Reshaping a nanobody against a molybdopterin synthase sulfur carrier subunit

The nanobody covers a surface made of a short helix near the target's N-terminus, the edge of a second helix and its following loop, and the last strand, which runs into a tail ending in two glycines. The target is the molybdopterin synthase sulfur carrier subunit of an unclassified Chloroflexota bacterium. All structures and outcomes here are computed, and none has been checked by experiment.

Target sequence: MNIEIAIPPFLQPLTGNVKQLSVSGGTVSACLDDLVKRYPGLKERLFGRDGQLPKGINVFINGKNVYPDGLSGPVHVGDKIHISYVVLGG

Starting nanobody sequence: QVQLVESGGGLVQAGDSLRLSCAASGRTLSGKIMGWFRQALGKEREFVAVIDEFLRLTYYTDSVKGRFTISRDNAKNTVYLQMNSLKPEDTAVYYCARVGSTIDPDYGDPSYYSYWGQGTQVTVSS

Residues are numbered sequentially along each chain, without an antibody numbering scheme. At the start, the binder's CDR3 runs along the target's strand and tail, from S84 to G89. CDR2 lies over the target's F10, R45, P54 and Y85, while CDR1 reaches its Y85, V87 and G90. Each design makes one swap in the baseline, the best binder so far, and is compared with it.

Under the F54N swap in CDR2, interaction with the target is predicted to be favoured. The phenylalanine rests against the target's P54, K55 and Y85, whereas asparagine hydrogen bonds to Y85 and the backbone of K55. The binder's K32 also gains a hydrogen bond to the backbone of target L88. A small amide seems to use the polar groups here better than a ring can. This design becomes the baseline.

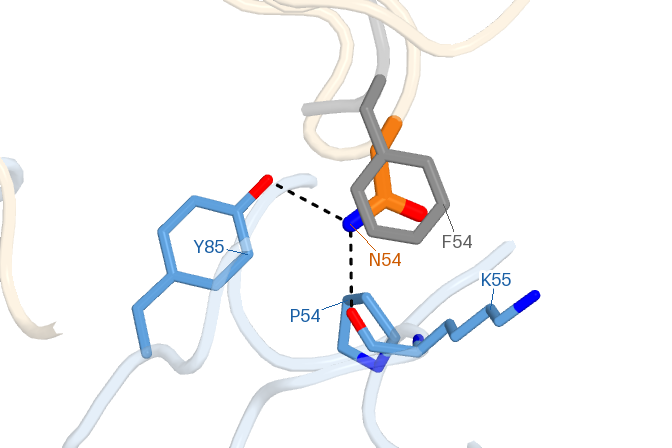
F54N beside target P54, K55 and Y85, with the old side chain gray, the new one orange and the target's residues blue. Here and below, any dashes link polar atoms that lie close in one sampled model; the discussion ignores those that don't recur across predictions.

Introducing I103V into CDR3 leaves predicted affinity about the same. Both side chains only graze the target's S84, Y85 and V86, so trimming a methyl group probably removes little that matters. The baseline stays.

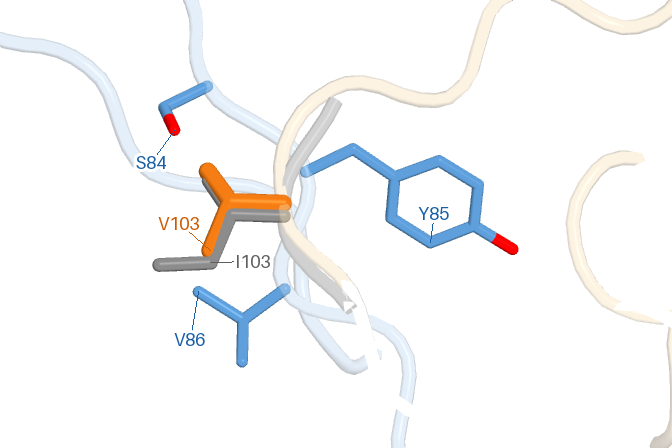
I103V beside target S84, Y85 and V86.

With P105L in CDR3, the binder is predicted to bind far more loosely. Proline nestles against the target's Y85 and V87, but the leucine design cannot be placed reliably on the target, so its contacts are unknown. Proline restricts the backbone, and it may hold the loop in the shape this surface requires. The swap is dropped.

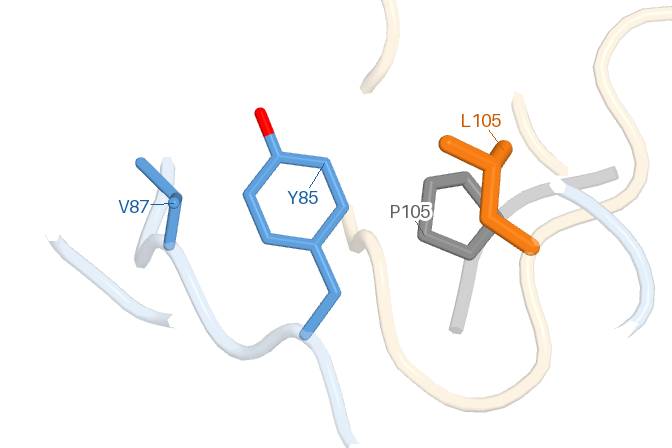
P105L beside target Y85 and V87.

Under S101V in CDR3, the modelled interaction is essentially unaffected. Serine's hydrogen bond to the backbone of target G89 gives way to nonpolar contact with target L88. The binder's K32 and R98 also lose their hydrogen bonds to the tail. The new packing may offset these losses, and the baseline keeps serine.

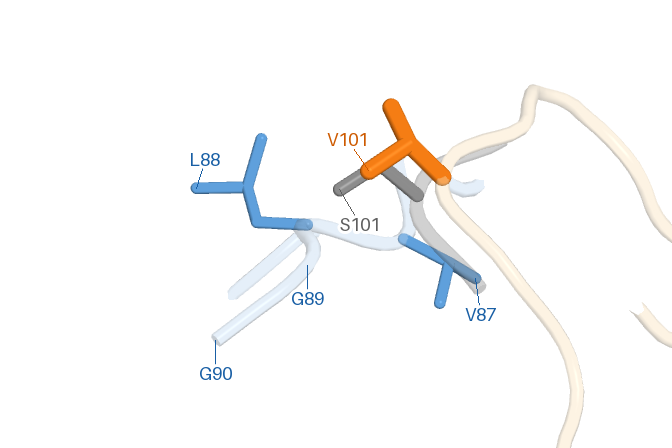
S101V beside target V87, L88, G89 and G90.

Introducing T102V into CDR3 makes little difference to computed affinity. Threonine and valine have nearly the same shape, and both lie against the target's V87 and pair with it backbone to backbone. The hydroxyl appears dispensable, but the swap is not carried forward.

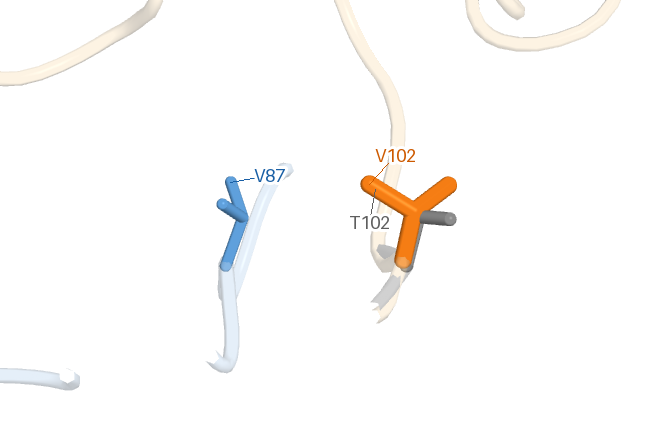
T102V beside target V87.

With G100R in CDR3, the binder is expected to hold the target more tightly. Yet arginine, like glycine, only brushes the target's V87 and G89. Elsewhere, the binder's R56 gains contact with target R49, while its T102 and P105 lose packing against target V87 and Y85 respectively. These contacts do not explain the gain, though replacing glycine might steady the loop. This design, carrying F54N and G100R, becomes the baseline.

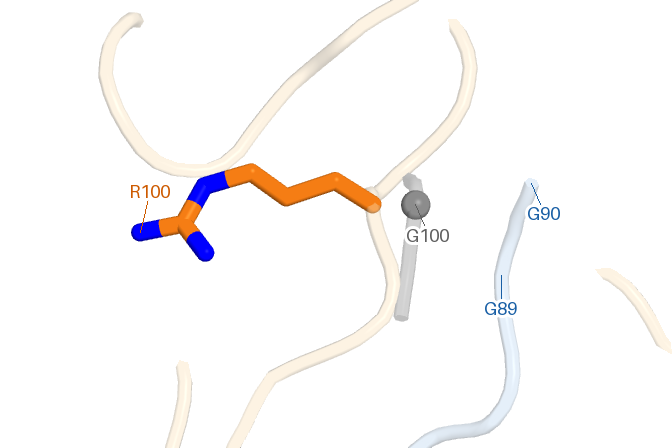
G100R beside target G89 and G90.

Under D104E in CDR3, interaction is predicted to be strongly disfavoured. The aspartate sits against the target's S84, hydrogen bonds to it and to the backbone of Y85, and also pairs with Y85 through its own backbone. The glutamate design yields no dependable binding arrangement. Since the charge is unchanged, the likely issue is fit: one extra methylene would displace the carboxylate from its partners. Aspartate stays.

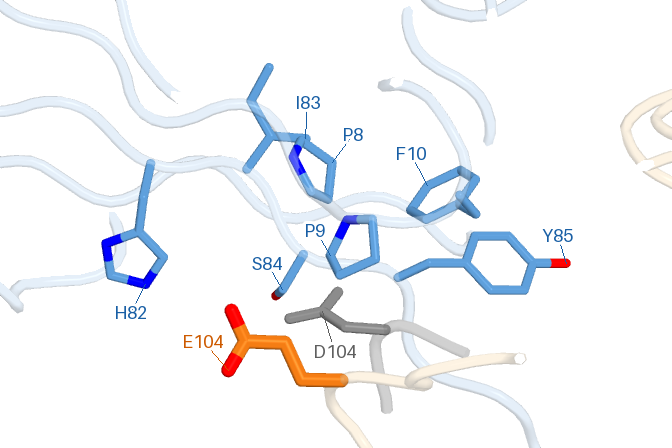
D104E beside target P8, P9, F10, S84 and Y85.

Introducing S101N into CDR3 leaves expected affinity roughly unchanged. Asparagine keeps the hydrogen bond to the backbone of target G89, extends its bonding to G90 and leans on L88. The binder's K32 also meets target G89. Added contacts with a probably flexible tail evidently need not improve a design, and the baseline stands.

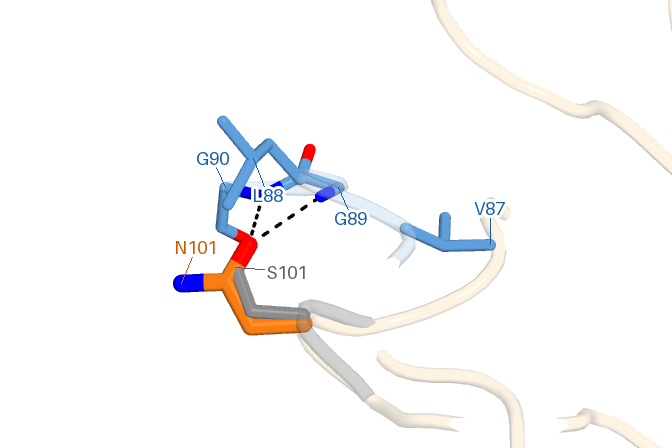
S101N beside target V87, L88, G89 and G90.

With I33G in CDR1, the binder is predicted to bind more loosely. Isoleucine covers the target's Y85 and V87, whereas glycine makes no lasting contact. The binder's S101, T102 and P105 pick up packing, but its L55 loses a backbone hydrogen bond to target R45 and its Y115 leaves target G90. Removing the side chain probably opens a nonpolar gap that neighbours cannot fill. The swap is discarded.

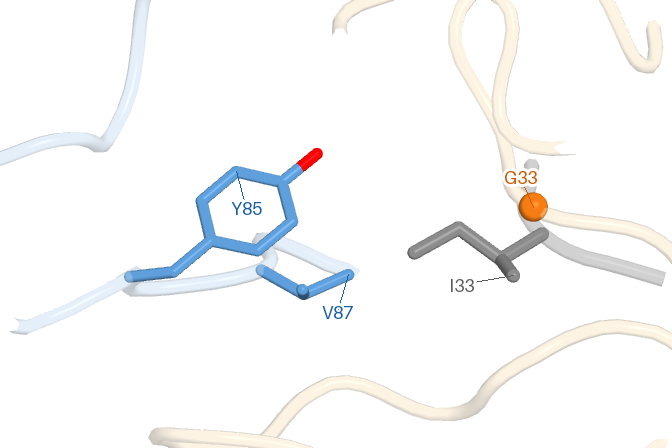
I33G beside target Y85 and V87.

Under R98I in CDR3, the computed interaction is about as favourable as before. Arginine only skims the target's G89 and G90 in this baseline, while isoleucine settles against G90. The binder's K32 gains contact with target G89, and its R56 loses both a salt bridge to target E44 and contact with target R49. The positive charge at position 98 seems unnecessary, but the baseline is retained.

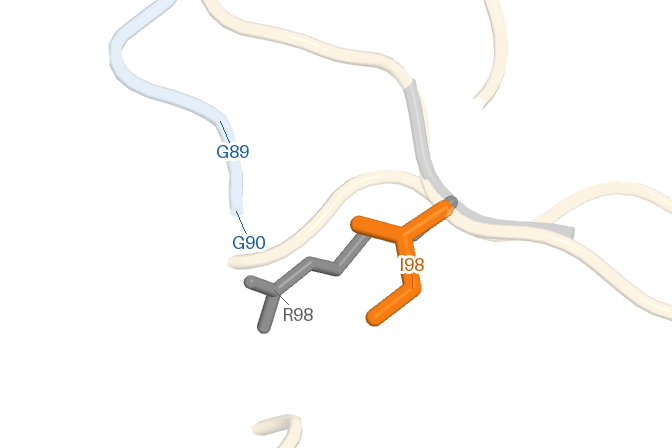
R98I beside target G89 and G90.

Introducing D104Y into CDR3 sharply lowers predicted affinity. Aspartate's hydrogen bonds to the target's S84 and Y85 have no known replacement, because this design also lacks a trustworthy placement. Together with the glutamate result, this suggests a site suited to a short polar side chain, with little tolerance for length or bulk. Aspartate is kept.

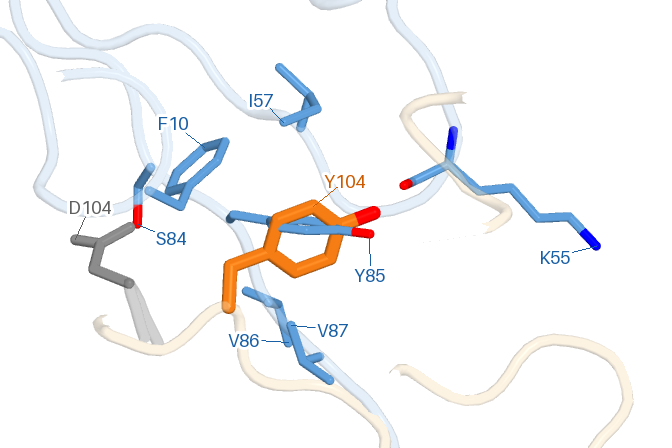
D104Y laid onto the earlier design's pose, beside target F10, S84, Y85 and V87.

With P105K in CDR3, the binder is expected to bind far more weakly. In this baseline, proline touches the target's V87 and makes a backbone hydrogen bond with its F10. With lysine, how the proteins meet is uncertain. A nonpolar and a charged replacement have both fared badly, which points to proline's compact, rigid ring as the useful feature. Proline stays.

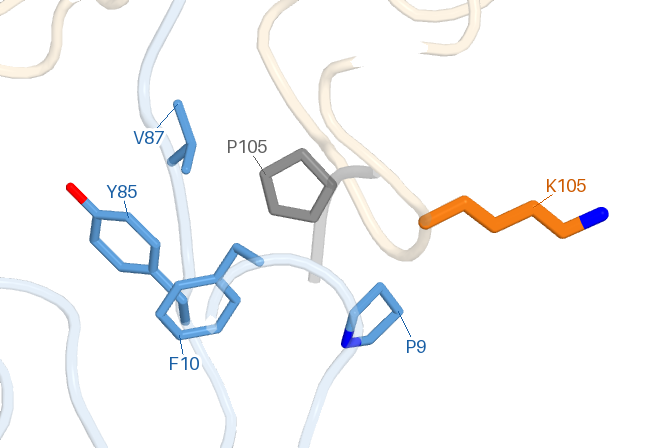
P105K laid onto the earlier design's pose, beside target P9, F10, Y85 and V87.

Under Y115H in CDR3, the predicted interaction is largely unaffected. Tyrosine lies against the target's terminal G90, and the smaller histidine makes no consistent contact. Touching the tip of the tail appears to be worth little. The baseline is unchanged.

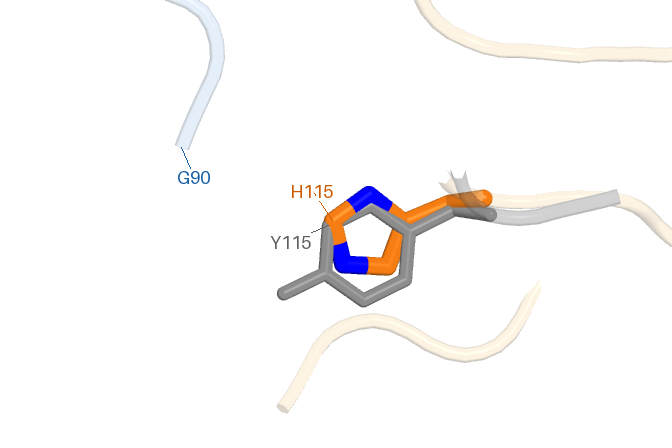
Y115H beside target G90.

Introducing I33F into CDR1 decreases modelled affinity. Phenylalanine keeps isoleucine's contact with target V87 but loses the one with Y85. Elsewhere, the binder's V99 and P105 gain packing, its R56 moves from target R49 and bonds to the backbone of E44, and its L55 loses the backbone hydrogen bond to target R45. Glycine and phenylalanine both give up target Y85, suggesting that isoleucine has the size and shape to span this spot. The swap is dropped.

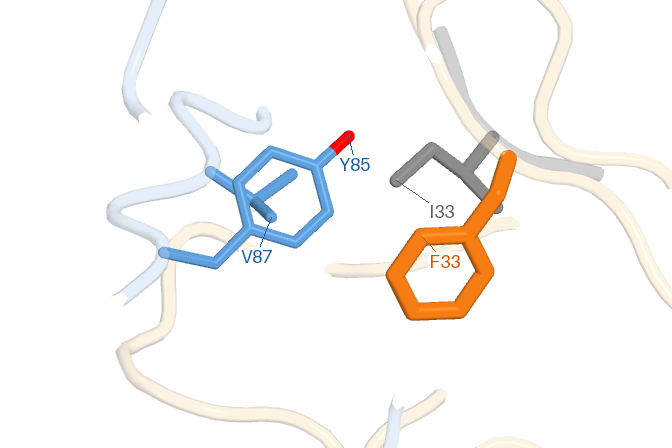
I33F beside target Y85 and V87.

With I103V, now made alongside G100R, the binder is predicted to bind much like the baseline. Either side chain again has only glancing contact with the target's S84, Y85 and V86, though the binder's K32 gains contact with target G89. The extra methyl seems unimportant in both backgrounds, and isoleucine remains.

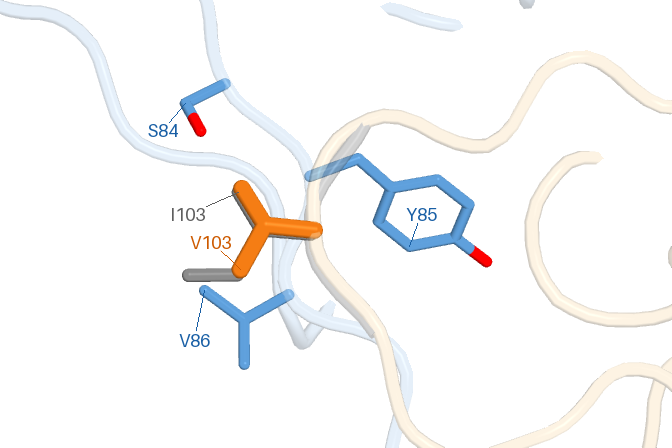
I103V beside target S84, Y85 and V86.

Under L57F in CDR2, interaction is predicted to be disfavoured. Leucine rests on the target's R45, and phenylalanine reaches L14 as well. The binder's R56 gains a hydrogen bond to the backbone of target E44 but leaves R49, while its K32 and L55 lose hydrogen bonds to target L88 and R45 respectively. The longer reach may unsettle how the binder sits, and the swap is not kept.

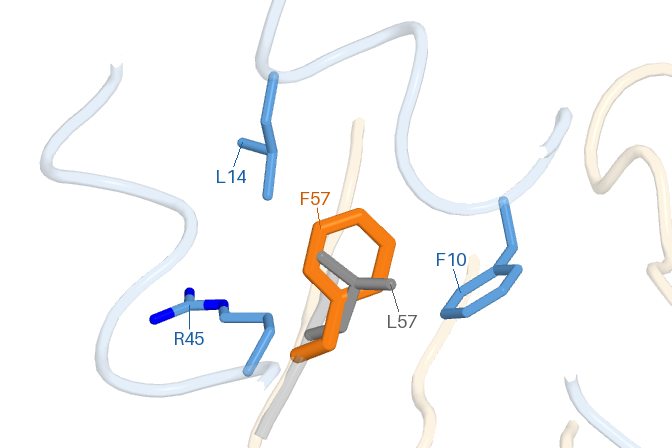
L57F beside target F10, L14 and R45.

Introducing S101R into CDR3 leaves computed affinity about where it is. Arginine trades serine's hydrogen bond to target G89 for contact with L88. The binder also loses the K32 hydrogen bond to target L88, the R56 salt bridge to target E44 and the Y115 contact with target G90. Nonpolar, polar and charged residues all perform alike at 101, suggesting a permissive position. Serine stays.

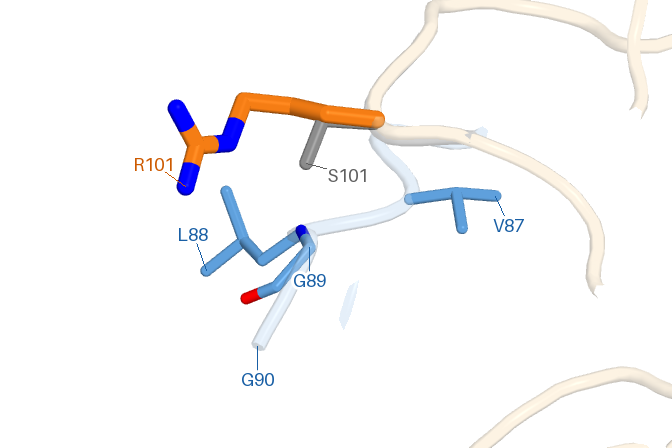
S101R beside target V87, L88, G89 and G90.

With L57M in CDR2, the binder is expected to bind more loosely. Methionine keeps leucine's contact with target R45 and, like phenylalanine, extends to L14. The binder's P105 regains target Y85, but its Y59 loses contact with target F10 and L14, including the hydrogen bond to the F10 backbone. Both longer side chains reach target L14 while contacts elsewhere are lost, so leucine probably fits better among its neighbours. It is retained.

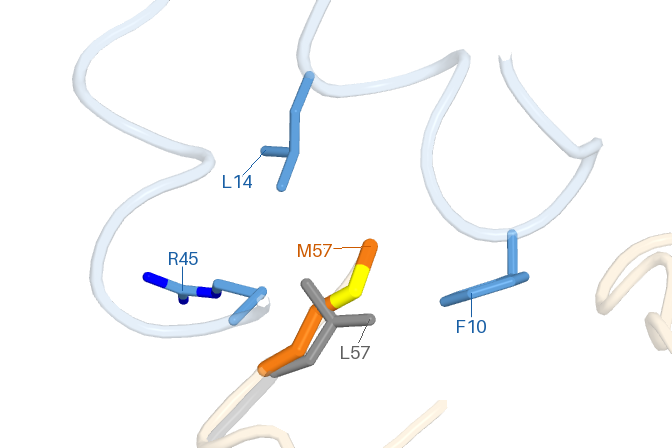
L57M beside target F10, L14 and R45.

Under L55F in CDR2, the modelled interaction is broadly unaffected. Phenylalanine keeps leucine's contacts with the target's F10, P54, I57 and Y85 and its backbone hydrogen bond to R45, and adds packing against R45. The binder's R56, L57 and D104 gain contacts too, but its N54 loses its hydrogen bonds and its D52 no longer presses against target Y85. This hydrophobic hollow seems to accept a ring at some cost to the adjacent residues. The baseline stands.

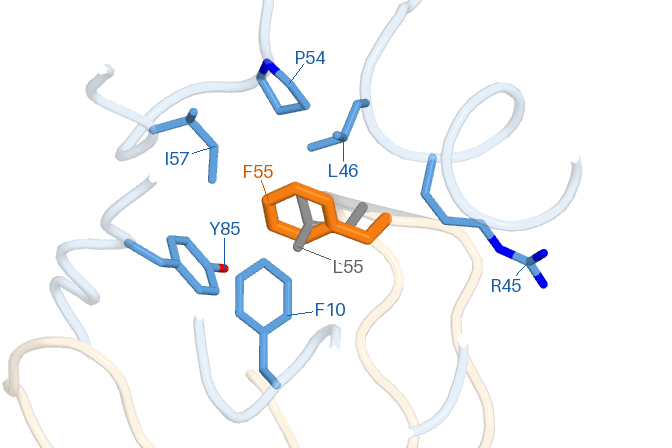
L55F beside target F10, R45, P54, I57 and Y85.

The best design overall carries F54N and G100R. It is predicted to bind far better than the starting nanobody, and its interface is modelled with confidence.

Final nanobody sequence: QVQLVESGGGLVQAGDSLRLSCAASGRTLSGKIMGWFRQALGKEREFVAVIDENLRLTYYTDSVKGRFTISRDNAKNTVYLQMNSLKPEDTAVYYCARVRSTIDPDYGDPSYYSYWGQGTQVTVSS

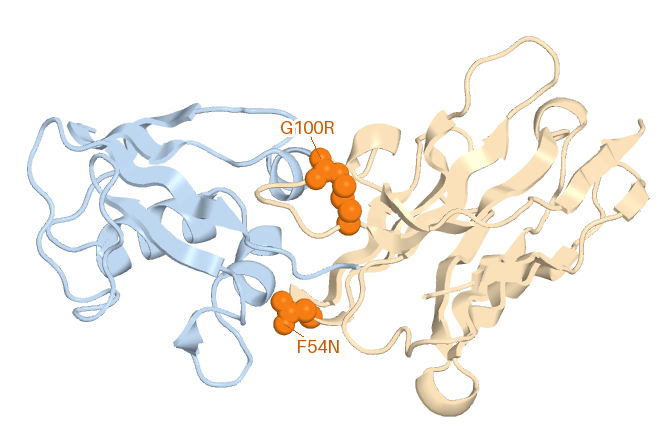
The whole final complex, with the target pale blue, the binder pale orange and the side chains that differ from the start as orange spheres.

The predictions favour a binder that fits closely around the target's Y85 and the neighbouring S84, V87 and F10. In CDR3, that means a short aspartate at 104 to hydrogen bond along the strand, and proline at 105. In CDR1, it means a medium, branched hydrophobic residue at 33 that spans target Y85 and V87. In CDR2, they favour asparagine at 54 to bond with target K55 and Y85, leucine or phenylalanine at 55 to fill the hydrophobic hollow, and leucine at 57 against target R45. The binder's D52 and Y59 also hydrogen bond to the target, but their importance is untested. Arginine is preferred to glycine at 100, for reasons the contacts leave open.

Binder positions 98, 101, 102, 103 and 115 tolerate the swaps tried, and extra contact with the target's tail brings no predicted benefit on its own. The changes to avoid are lengthening the binder's D104 or L57, replacing its P105, and making its I33 much smaller or bulkier.